Designing a minibinder against S-adenosylmethionine decarboxylase proenzyme

A protein surface that mixes oily side chains with polar groups poses a chemical problem: a binder must cover the former while compensating the latter for any water it displaces. Here the surface belongs to S-adenosylmethionine decarboxylase proenzyme from the Terrabacteria group, and the candidate is an 82-residue minibinder. Every structure below is predicted, and every binding outcome is computed from those models rather than measured.

The target, possibly a single domain of the protein: MKHVMLDCYGSTQTLLDDIRYINKIVNEIPYVLKLTPVAPPSLVPYYYGKVKEDDGISSFVFLEGGHVTIHTFPFRQCYFVDIFSEDFDTEVLKNYLLEKLPFNETISTLEIRDRDINVFNTLPYDPKEDFGPHVMAELSYENRITMENMFDFLEKLVYEIGMTPITRPFVIKSTVNKTHYLSGIILIAQSHIALHYDYDDKLIYFDIFSCSSFDFSMVTNVLLTLGKVTSYEVVARGTKHYSKIKREKDDTEFLASEKWQKNIYDDYL

The starting binder: MRRSRAADRNSPVLSALELEGWRLVLREAQGLLLLEVRRAGEPPSRSRGIDVLLVRNIADPAEREVFQRAADRLIREWERRR

Structure prediction before any mutation:
Amino acid sequence: MKHVMLDCYGSTQTLLDDIRYINKIVNEIPYVLKLTPVAPPSLVPYYYGKVKEDDGISSFVFLEGGHVTIHTFPFRQCYFVDIFSEDFDTEVLKNYLLEKLPFNETISTLEIRDRDINVFNTLPYDPKEDFGPHVMAELSYENRITMENMFDFLEKLVYEIGMTPITRPFVIKSTVNKTHYLSGIILIAQSHIALHYDYDDKLIYFDIFSCSSFDFSMVTNVLLTLGKVTSYEVVARGTKHYSKIKREKDDTEFLASEKWQKNIYDDYL
Amino acid sequence: MRRSRAADRNSPVLSALELEGWRLVLREAQGLLLLEVRRAGEPPSRSRGIDVLLVRNIADPAEREVFQRAADRLIREWERRR
Repeated sequence: MKHVMLDCYGSTQTLLDDIRYINKIVNEIPYVLKLTPVAPPSLVPYYYGKVKEDDGISSFVFLEGGHVTIHTFPFRQCYFVDIFSEDFDTEVLKNYLLEKLPFNETISTLEIRDRDINVFNTLPYDPKEDFGPHVMAELSYENRITMENMFDFLEKLVYEIGMTPITRPFVIKSTVNKTHYLSGIILIAQSHIALHYDYDDKLIYFDIFSCSSFDFSMVTNVLLTLGKVTSYEVVARGTKHYSKIKREKDDTEFLASEKWQKNIYDDYL
Repeated sequence: MRRSRAADRNSPVLSALELEGWRLVLREAQGLLLLEVRRAGEPPSRSRGIDVLLVRNIADPAEREVFQRAADRLIREWERRR
């Protein structure tokens, strides 16, 4: 199972703020990569937080045994893409996004992980400089996981790490290459928690991407209660989120204006 | 591809030792007590950090045994200095 993390900076503010366009991108990515979506995407515009610079769109689509997530930050002119799935061509993804949701390659980052390799690695990061941590973990879990168990776990975990969800948990079953999966996602403000259980290998793939710092020992303790942790990696995301990309005042006022909202939705009505 | 983020060195070294061909360093970062490990003679860029609570979960029994002993010694040394 492959996990791709793409931090895209120097992007187009008006495209990142366009929910219909982001919906198009999230729908197209699976087909461009020859991956199979399980259900239509879900998108949540988060424009009611205390930090206006972090307003934007959080979205996901389930794949067979995986997911795609996109978190946009129009005022910061950046977005974050995660793809967890069976193998795909990462250059095709990058070239698609460069064309359809342009970004500055020179200042952007790409991280790739093989989620079937046992890794114990926590990269140091500074919460004053970095946007937030991404925890990726794998666990052996011998007991059966029901949809109800996964739903309850995702809700409980959000409260235990001191965060407020912006959705209910989403839970879905799928099959890829004769492997049966139970997959779950919950969105938190401009972040997510994802969990995929392989029923056949009895392996949980867990990740949390958060825009705020949290006590990693709380996550570690929850995972140790859940099952036998066989892999745990912490990666810093958004290393240029606060230090390099600045909003133009005029662009920020345009995006927050009633004109922008009317322009986006008038064609629907 | 662009660059991977280089490791941030803001966290102070709490204690350090060499054991059985490993260089091992205790750090505290983001609520974690980290065991930073590398093979002696490798550059610091080859280091990896391991949550001390997860050392017992390492698959390789030789690494698990060495890192458990090192973590115990490093924590005792750090606490003794406090």

Each step makes substitutions in the running best binder. Initially that is the starting design, which has no reliably predicted position on the target.

What does L32D, in the binder's third strand, do?

Result: It underperforms in silico and is dropped. Neither version docks convincingly, so contacts cannot explain the difference.

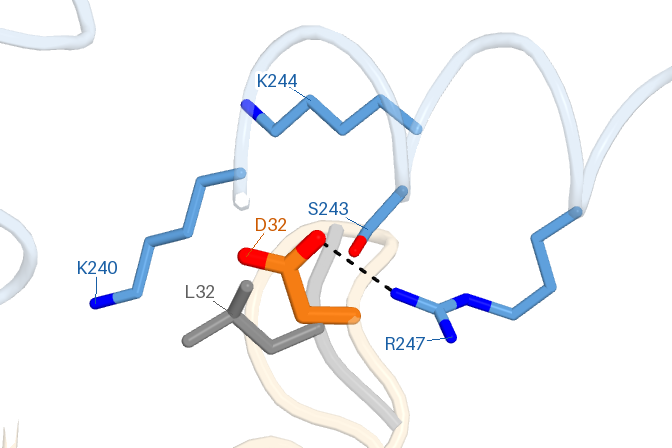
L32D near target K240, S243 and K244, with the old binder overlaid on the new pose (old side chain gray, new orange, target residues blue). Each close-up shows one of several predicted models, with close polar atoms joined by dashes; the description keeps to bonds found in a majority of the models.

What if L32D comes with A29M in the second strand and G49N and D51P in the fourth?

Result: Predicted binding is far stronger, and this becomes the running best. The binder now has a defined pose. Its M29 lies against target P124, Y125 and F216, while D32 meets target F216 and S217 and hydrogen-bonds to T220. Binder N49 makes backbone hydrogen bonds with target N121 and T122, and P51 rests on target Y232. Methionine and proline plausibly suit these ring-bearing neighbours, but no single substitution can claim the gain.

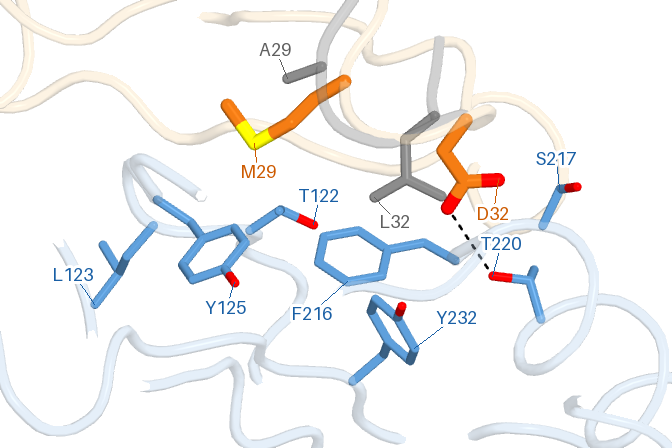
L32D and A29M, with target Y125, F216, S217 and T220.

How do the loop substitutions R3K, R9Q and N10L fare alongside D32L?

Result: The predicted loss is large, and all are discarded. No dependable pose remains. Previously, binder R3 and R9 formed salt bridges with target E111 and D130, N10 grazed target P124, and D32 bonded to target T220. Any of these changes could matter.

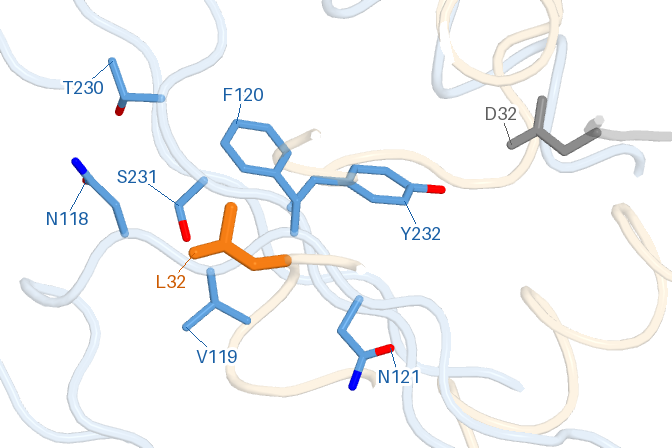
D32L overlaid on the earlier pose, with target F120, N121 and Y232.

What happens when R2F and S4W put aromatic rings in the binder's opening loop?

Result: The pair is predicted to be strongly deleterious and is not kept. The pose shifts. R2 had brushed target T106 and S108 through L110, but F2 finds no lasting partner. W4 only skims target P124 and D126, where S4 had no consistent contact.

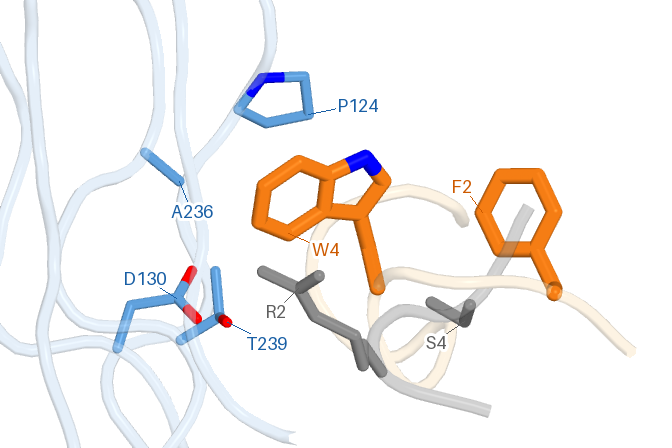
R2F and S4W, with the old binder overlaid on the new pose near target P124, D130 and A236.

How does N49H, in the fourth strand, compare?

Result: Predicted binding is weaker, so N49 stays. Histidine preserves the packing and backbone pairing with target T122 but loses the hydrogen bond to N121. That loss may outweigh a new salt bridge between binder R5 and target D130.

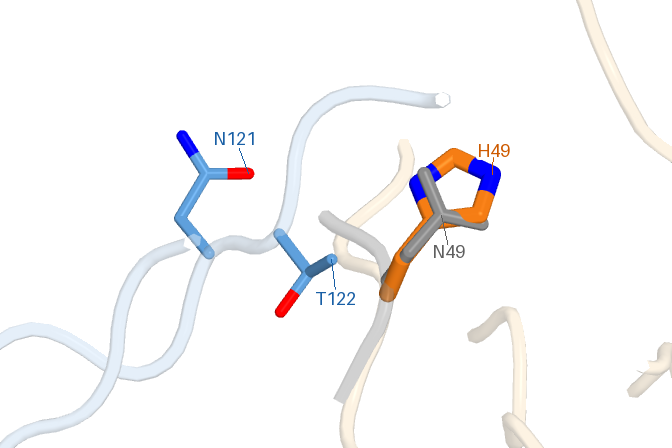
N49H beside target N121 and T122.

What about I50D, one position along?

Result: It underperforms badly in silico, and I50 stays. Isoleucine sits against target F120, whereas the aspartate variant cannot be placed reliably. A carboxylate is probably a poor partner for that nonpolar ring.

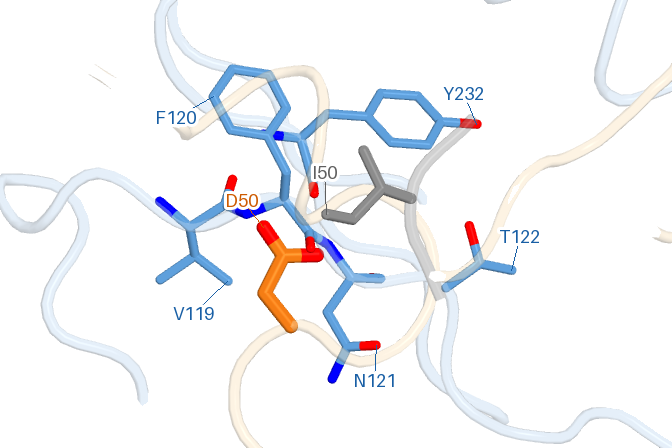
I50D overlaid on the earlier pose, with target F120, T122 and Y232.

And I50W, which puts a large aromatic there?

Result: This is also a large predicted loss and is set aside. Docking again becomes uncertain. Tryptophan is hydrophobic, so the contact with target F120 seems to depend on size or shape too.

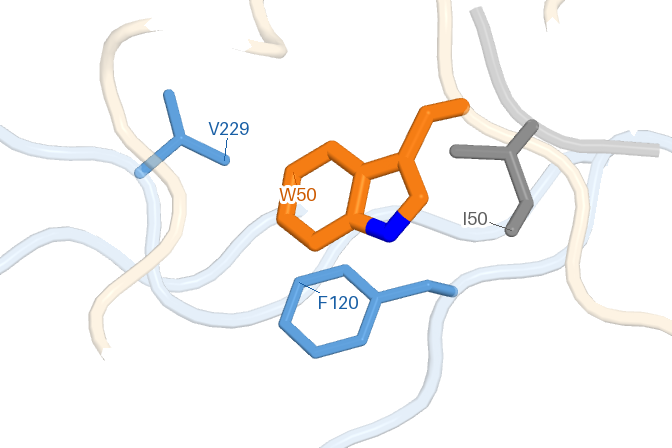
I50W with target F120 and V229.

What follows from L34S in the third strand?

Result: The substitution is predicted to be deleterious, and L34 remains. Leucine leans on target T122, while serine holds no stable contact, and binder M29 also loses target F216. Leucine's bulk may support the neighbouring packing.

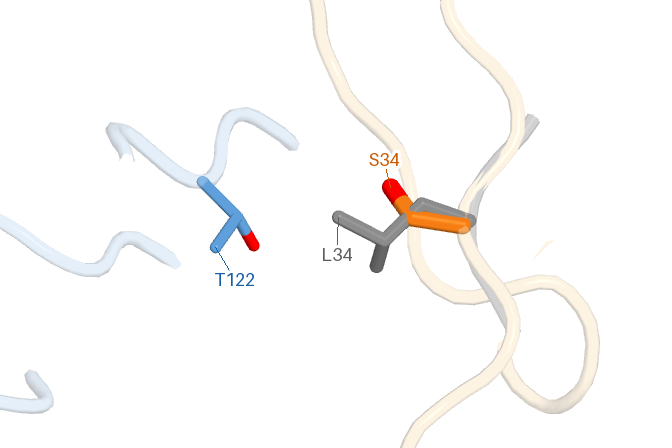
L34S with target T122.

What does D32L do by itself?

Result: Predicted binding is far weaker, so D32 is retained. The defined pose disappears, along with aspartate's contacts to target F216, S217 and T220. Leucine's side chain cannot hydrogen-bond to T220, which may be why. Yet aspartate was a predicted loss in the starting design, so its value apparently depends on the substitutions that accompanied it.

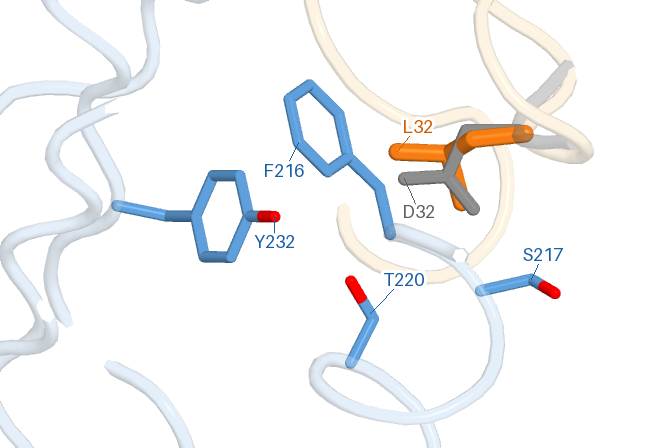
D32L with target F216, S217, T220 and Y232.

What if R2F is paired with L53P in the first helix?

Result: The pair outperforms the running best in silico and replaces it. Where R2 made only glancing contacts, F2 nestles among target L6, K94, F103, E105, S108, T109 and L110, a partly oily setting that should suit a phenyl ring. Binder R3 and R5 gain hydrogen bonds to the target backbone at S108 and A236. Meanwhile, P53 only grazes target T220 and L224, where L53 pressed on T220, and binder R48 loses its packing against target N121. F2 is the tempting explanation, but neither substitution is tested alone.

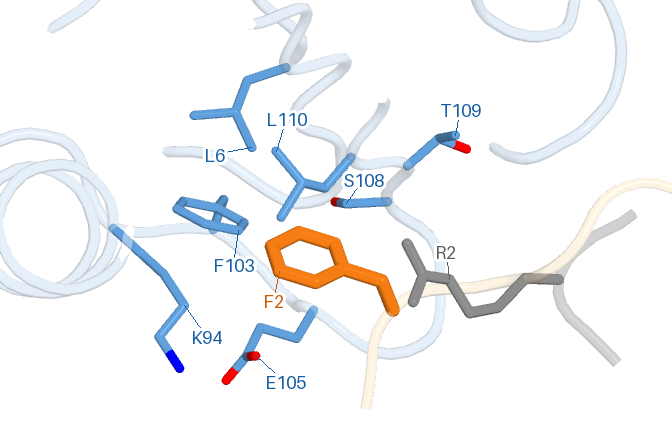
R2F, with the old binder overlaid on the new pose near target L6, F103 and L110.

How does the binder respond to N49Q in the fourth strand, R56L in the first helix, and I58R and A59H in the following loop?

Result: A large predicted loss leaves the running best unchanged. The variant has no trustworthy placement. Binder R56, I58 and A59 had only brushed target L224, F120 and N118, respectively. N49 was more engaged, bonding to target N121 and T122, but the blame cannot be assigned.

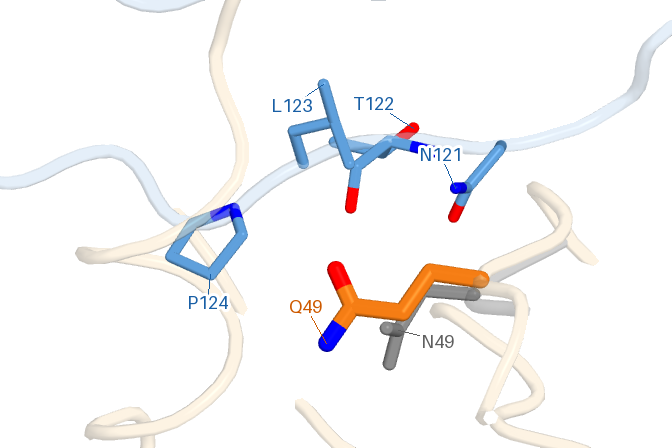
N49Q overlaid on the earlier pose, with target N121 and T122.

What does I50M, an exchange of nonpolar side chains, bring?

Result: It greatly underperforms in silico and is dropped. Methionine still touches target F120, though binder N57 no longer does. Binder M29 even gains contact with target T122, and N49 pairs backbones with target N121. These contacts do not explain so large a loss, although isoleucine's branched shape may suit the strand better.

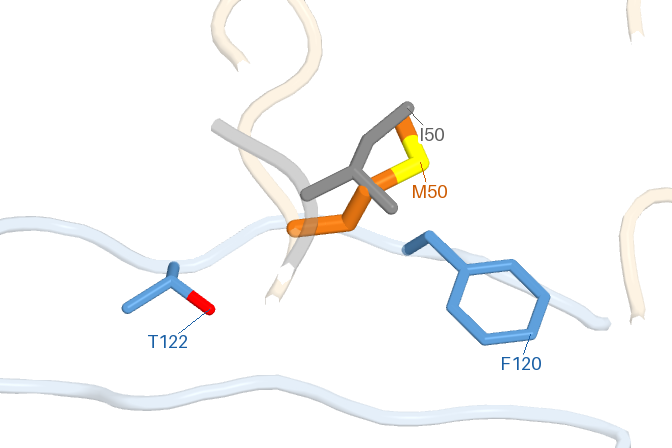
I50M with target F120 and T122.

What about R56K and N57D in the first helix?

Result: Predicted binding is much weaker, and neither is kept. K56 skims target L224 as arginine did. D57 keeps the hydrogen bond to target V229's backbone but packs against V229 instead of F120. A charge beside these oily residues may be costly, though its effect is not isolated.

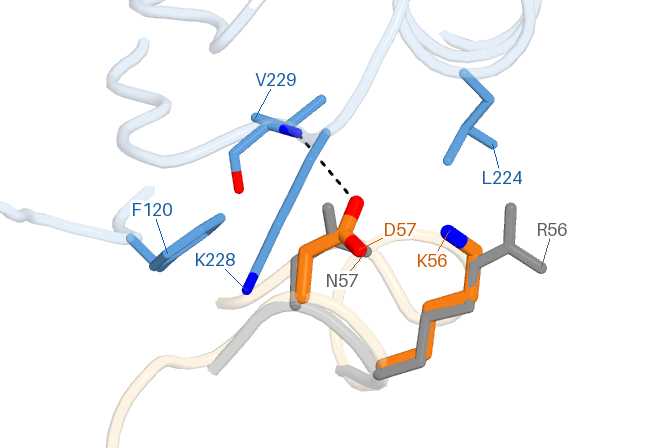
R56K and N57D with target F120, L224 and V229.

What happens when G31T adds a side chain to the loop before the third strand?

Result: It is predicted to be highly deleterious, so G31 stays. Glycine lightly touches target D215 and S217, and with threonine no clear pose emerges. The turn may need glycine's flexibility or small size.

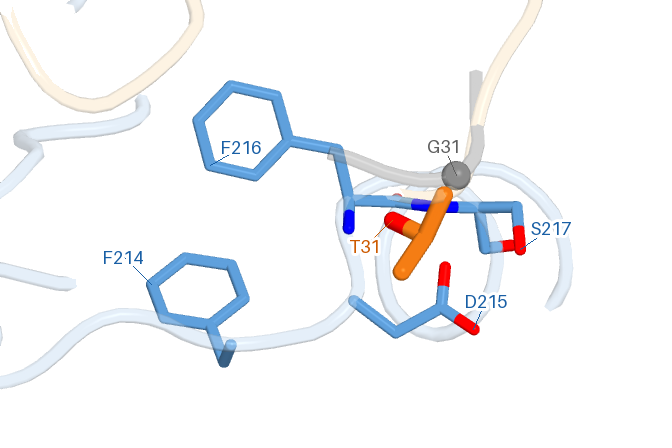
G31T overlaid on the earlier pose, with target D215, F216 and S217.

How do M1E at the chain's start, D32E and R48E in the strands, and L54K in the first helix fare together?

Result: They bring a large predicted loss and are discarded. The binder has no settled position. M1 had only grazed target E105 and T106, and R48 target F120 and N121. However, D32 bonded to target S217 and T220, and L54 sat among target F120, T220, L224, V229 and Y232. A longer acid or a buried lysine could each be disruptive.

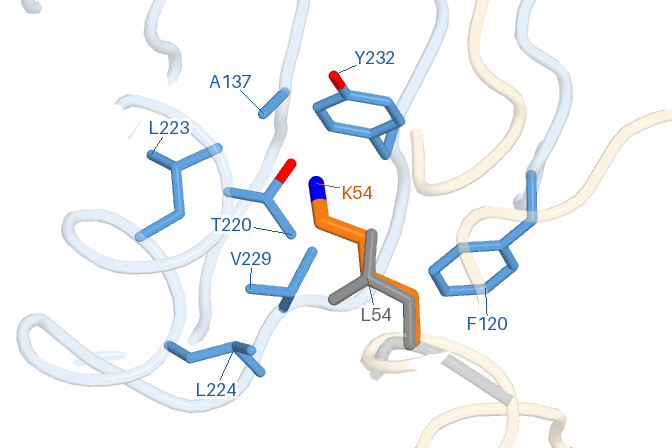
L54K overlaid on the earlier pose, with target F120, L224, V229 and Y232.

What does R9N do in the opening loop?

Result: It is predicted to be beneficial and joins the running best. Arginine had a salt bridge with target D130, plus packing and a hydrogen bond at P124, which asparagine merely brushes. Elsewhere, binder R48 and P53 now pack against target N121 and L224. The binder may seat better overall, since the local contacts do not explain the gain.

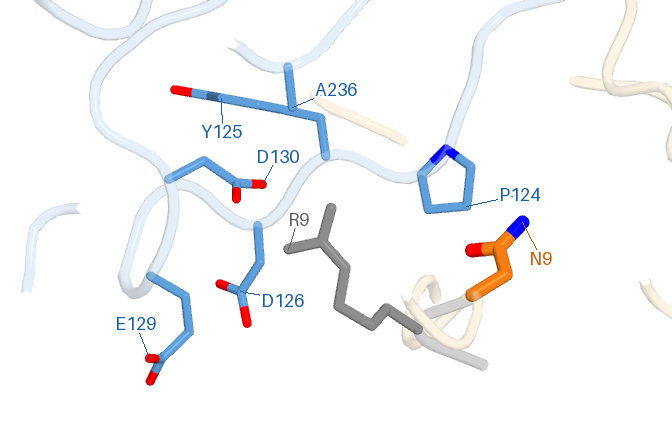
R9N with target P124, D126 and D130.

What comes of Q30I, in the loop after the second strand, together with I50P?

Result: Predicted binding is far weaker, and both are rejected. No reliable pose survives. Q30 had lain against target Y125 and F216 and hydrogen-bonded to the backbone of F214 and F216, while I50 covered target F120. Isoleucine lacks glutamine's polar tip, and proline can distort a strand, so either could be responsible.

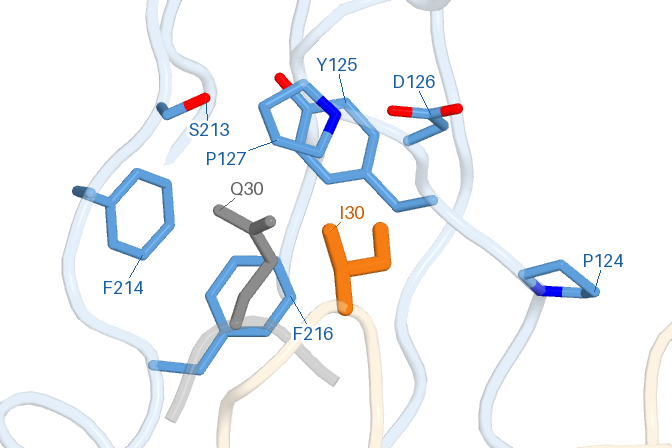
Q30I with target Y125, F214 and F216.

The overall best carries R2F, R9N, A29M, L32D, G49N, D51P and L53P. It far outperforms the start in silico, with a confidently predicted interface.

Its sequence: MFRSRAADNNSPVLSALELEGWRLVLREMQGDLLLEVRRAGEPPSRSRNIPVPLVRNIADPAEREVFQRAADRLIREWERRR

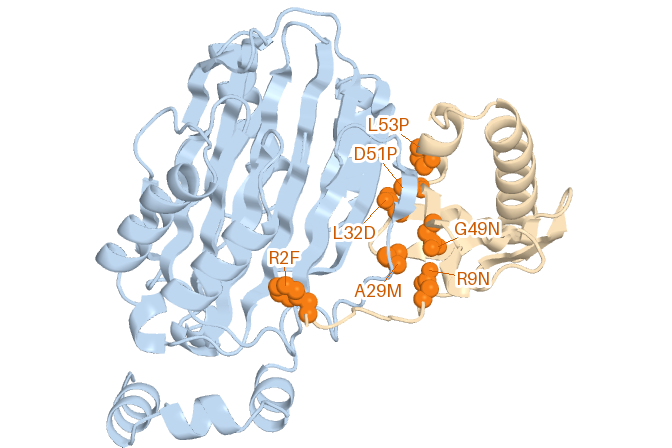
The final complex, with the target pale blue, the binder pale orange and side chains that differ from the start as orange spheres.

What does this target want? The predictions favor well-fitted nonpolar side chains at binder I50, P51 and L54, covering target F120, L224, V229 and Y232, with neutral N57 alongside. Binder N49 pairs backbones with target T122, which L34 also covers. Around target F216, they favor binder M29 and Q30 for packing, glycine at 31, and D32 hydrogen-bonding to target S217 and T220. In the best design, the binder's aromatic F2 also reaches target L6, F103 and L110, while R3 and R5 bond to the target backbone.

The predictions disfavor aspartate, tryptophan and even methionine at binder position 50, as well as threonine at 31, serine at 34, histidine at 49 and, once this pose is established, leucine at 32. Charges at 54 and 57 also look risky, although that evidence comes only from combined substitutions.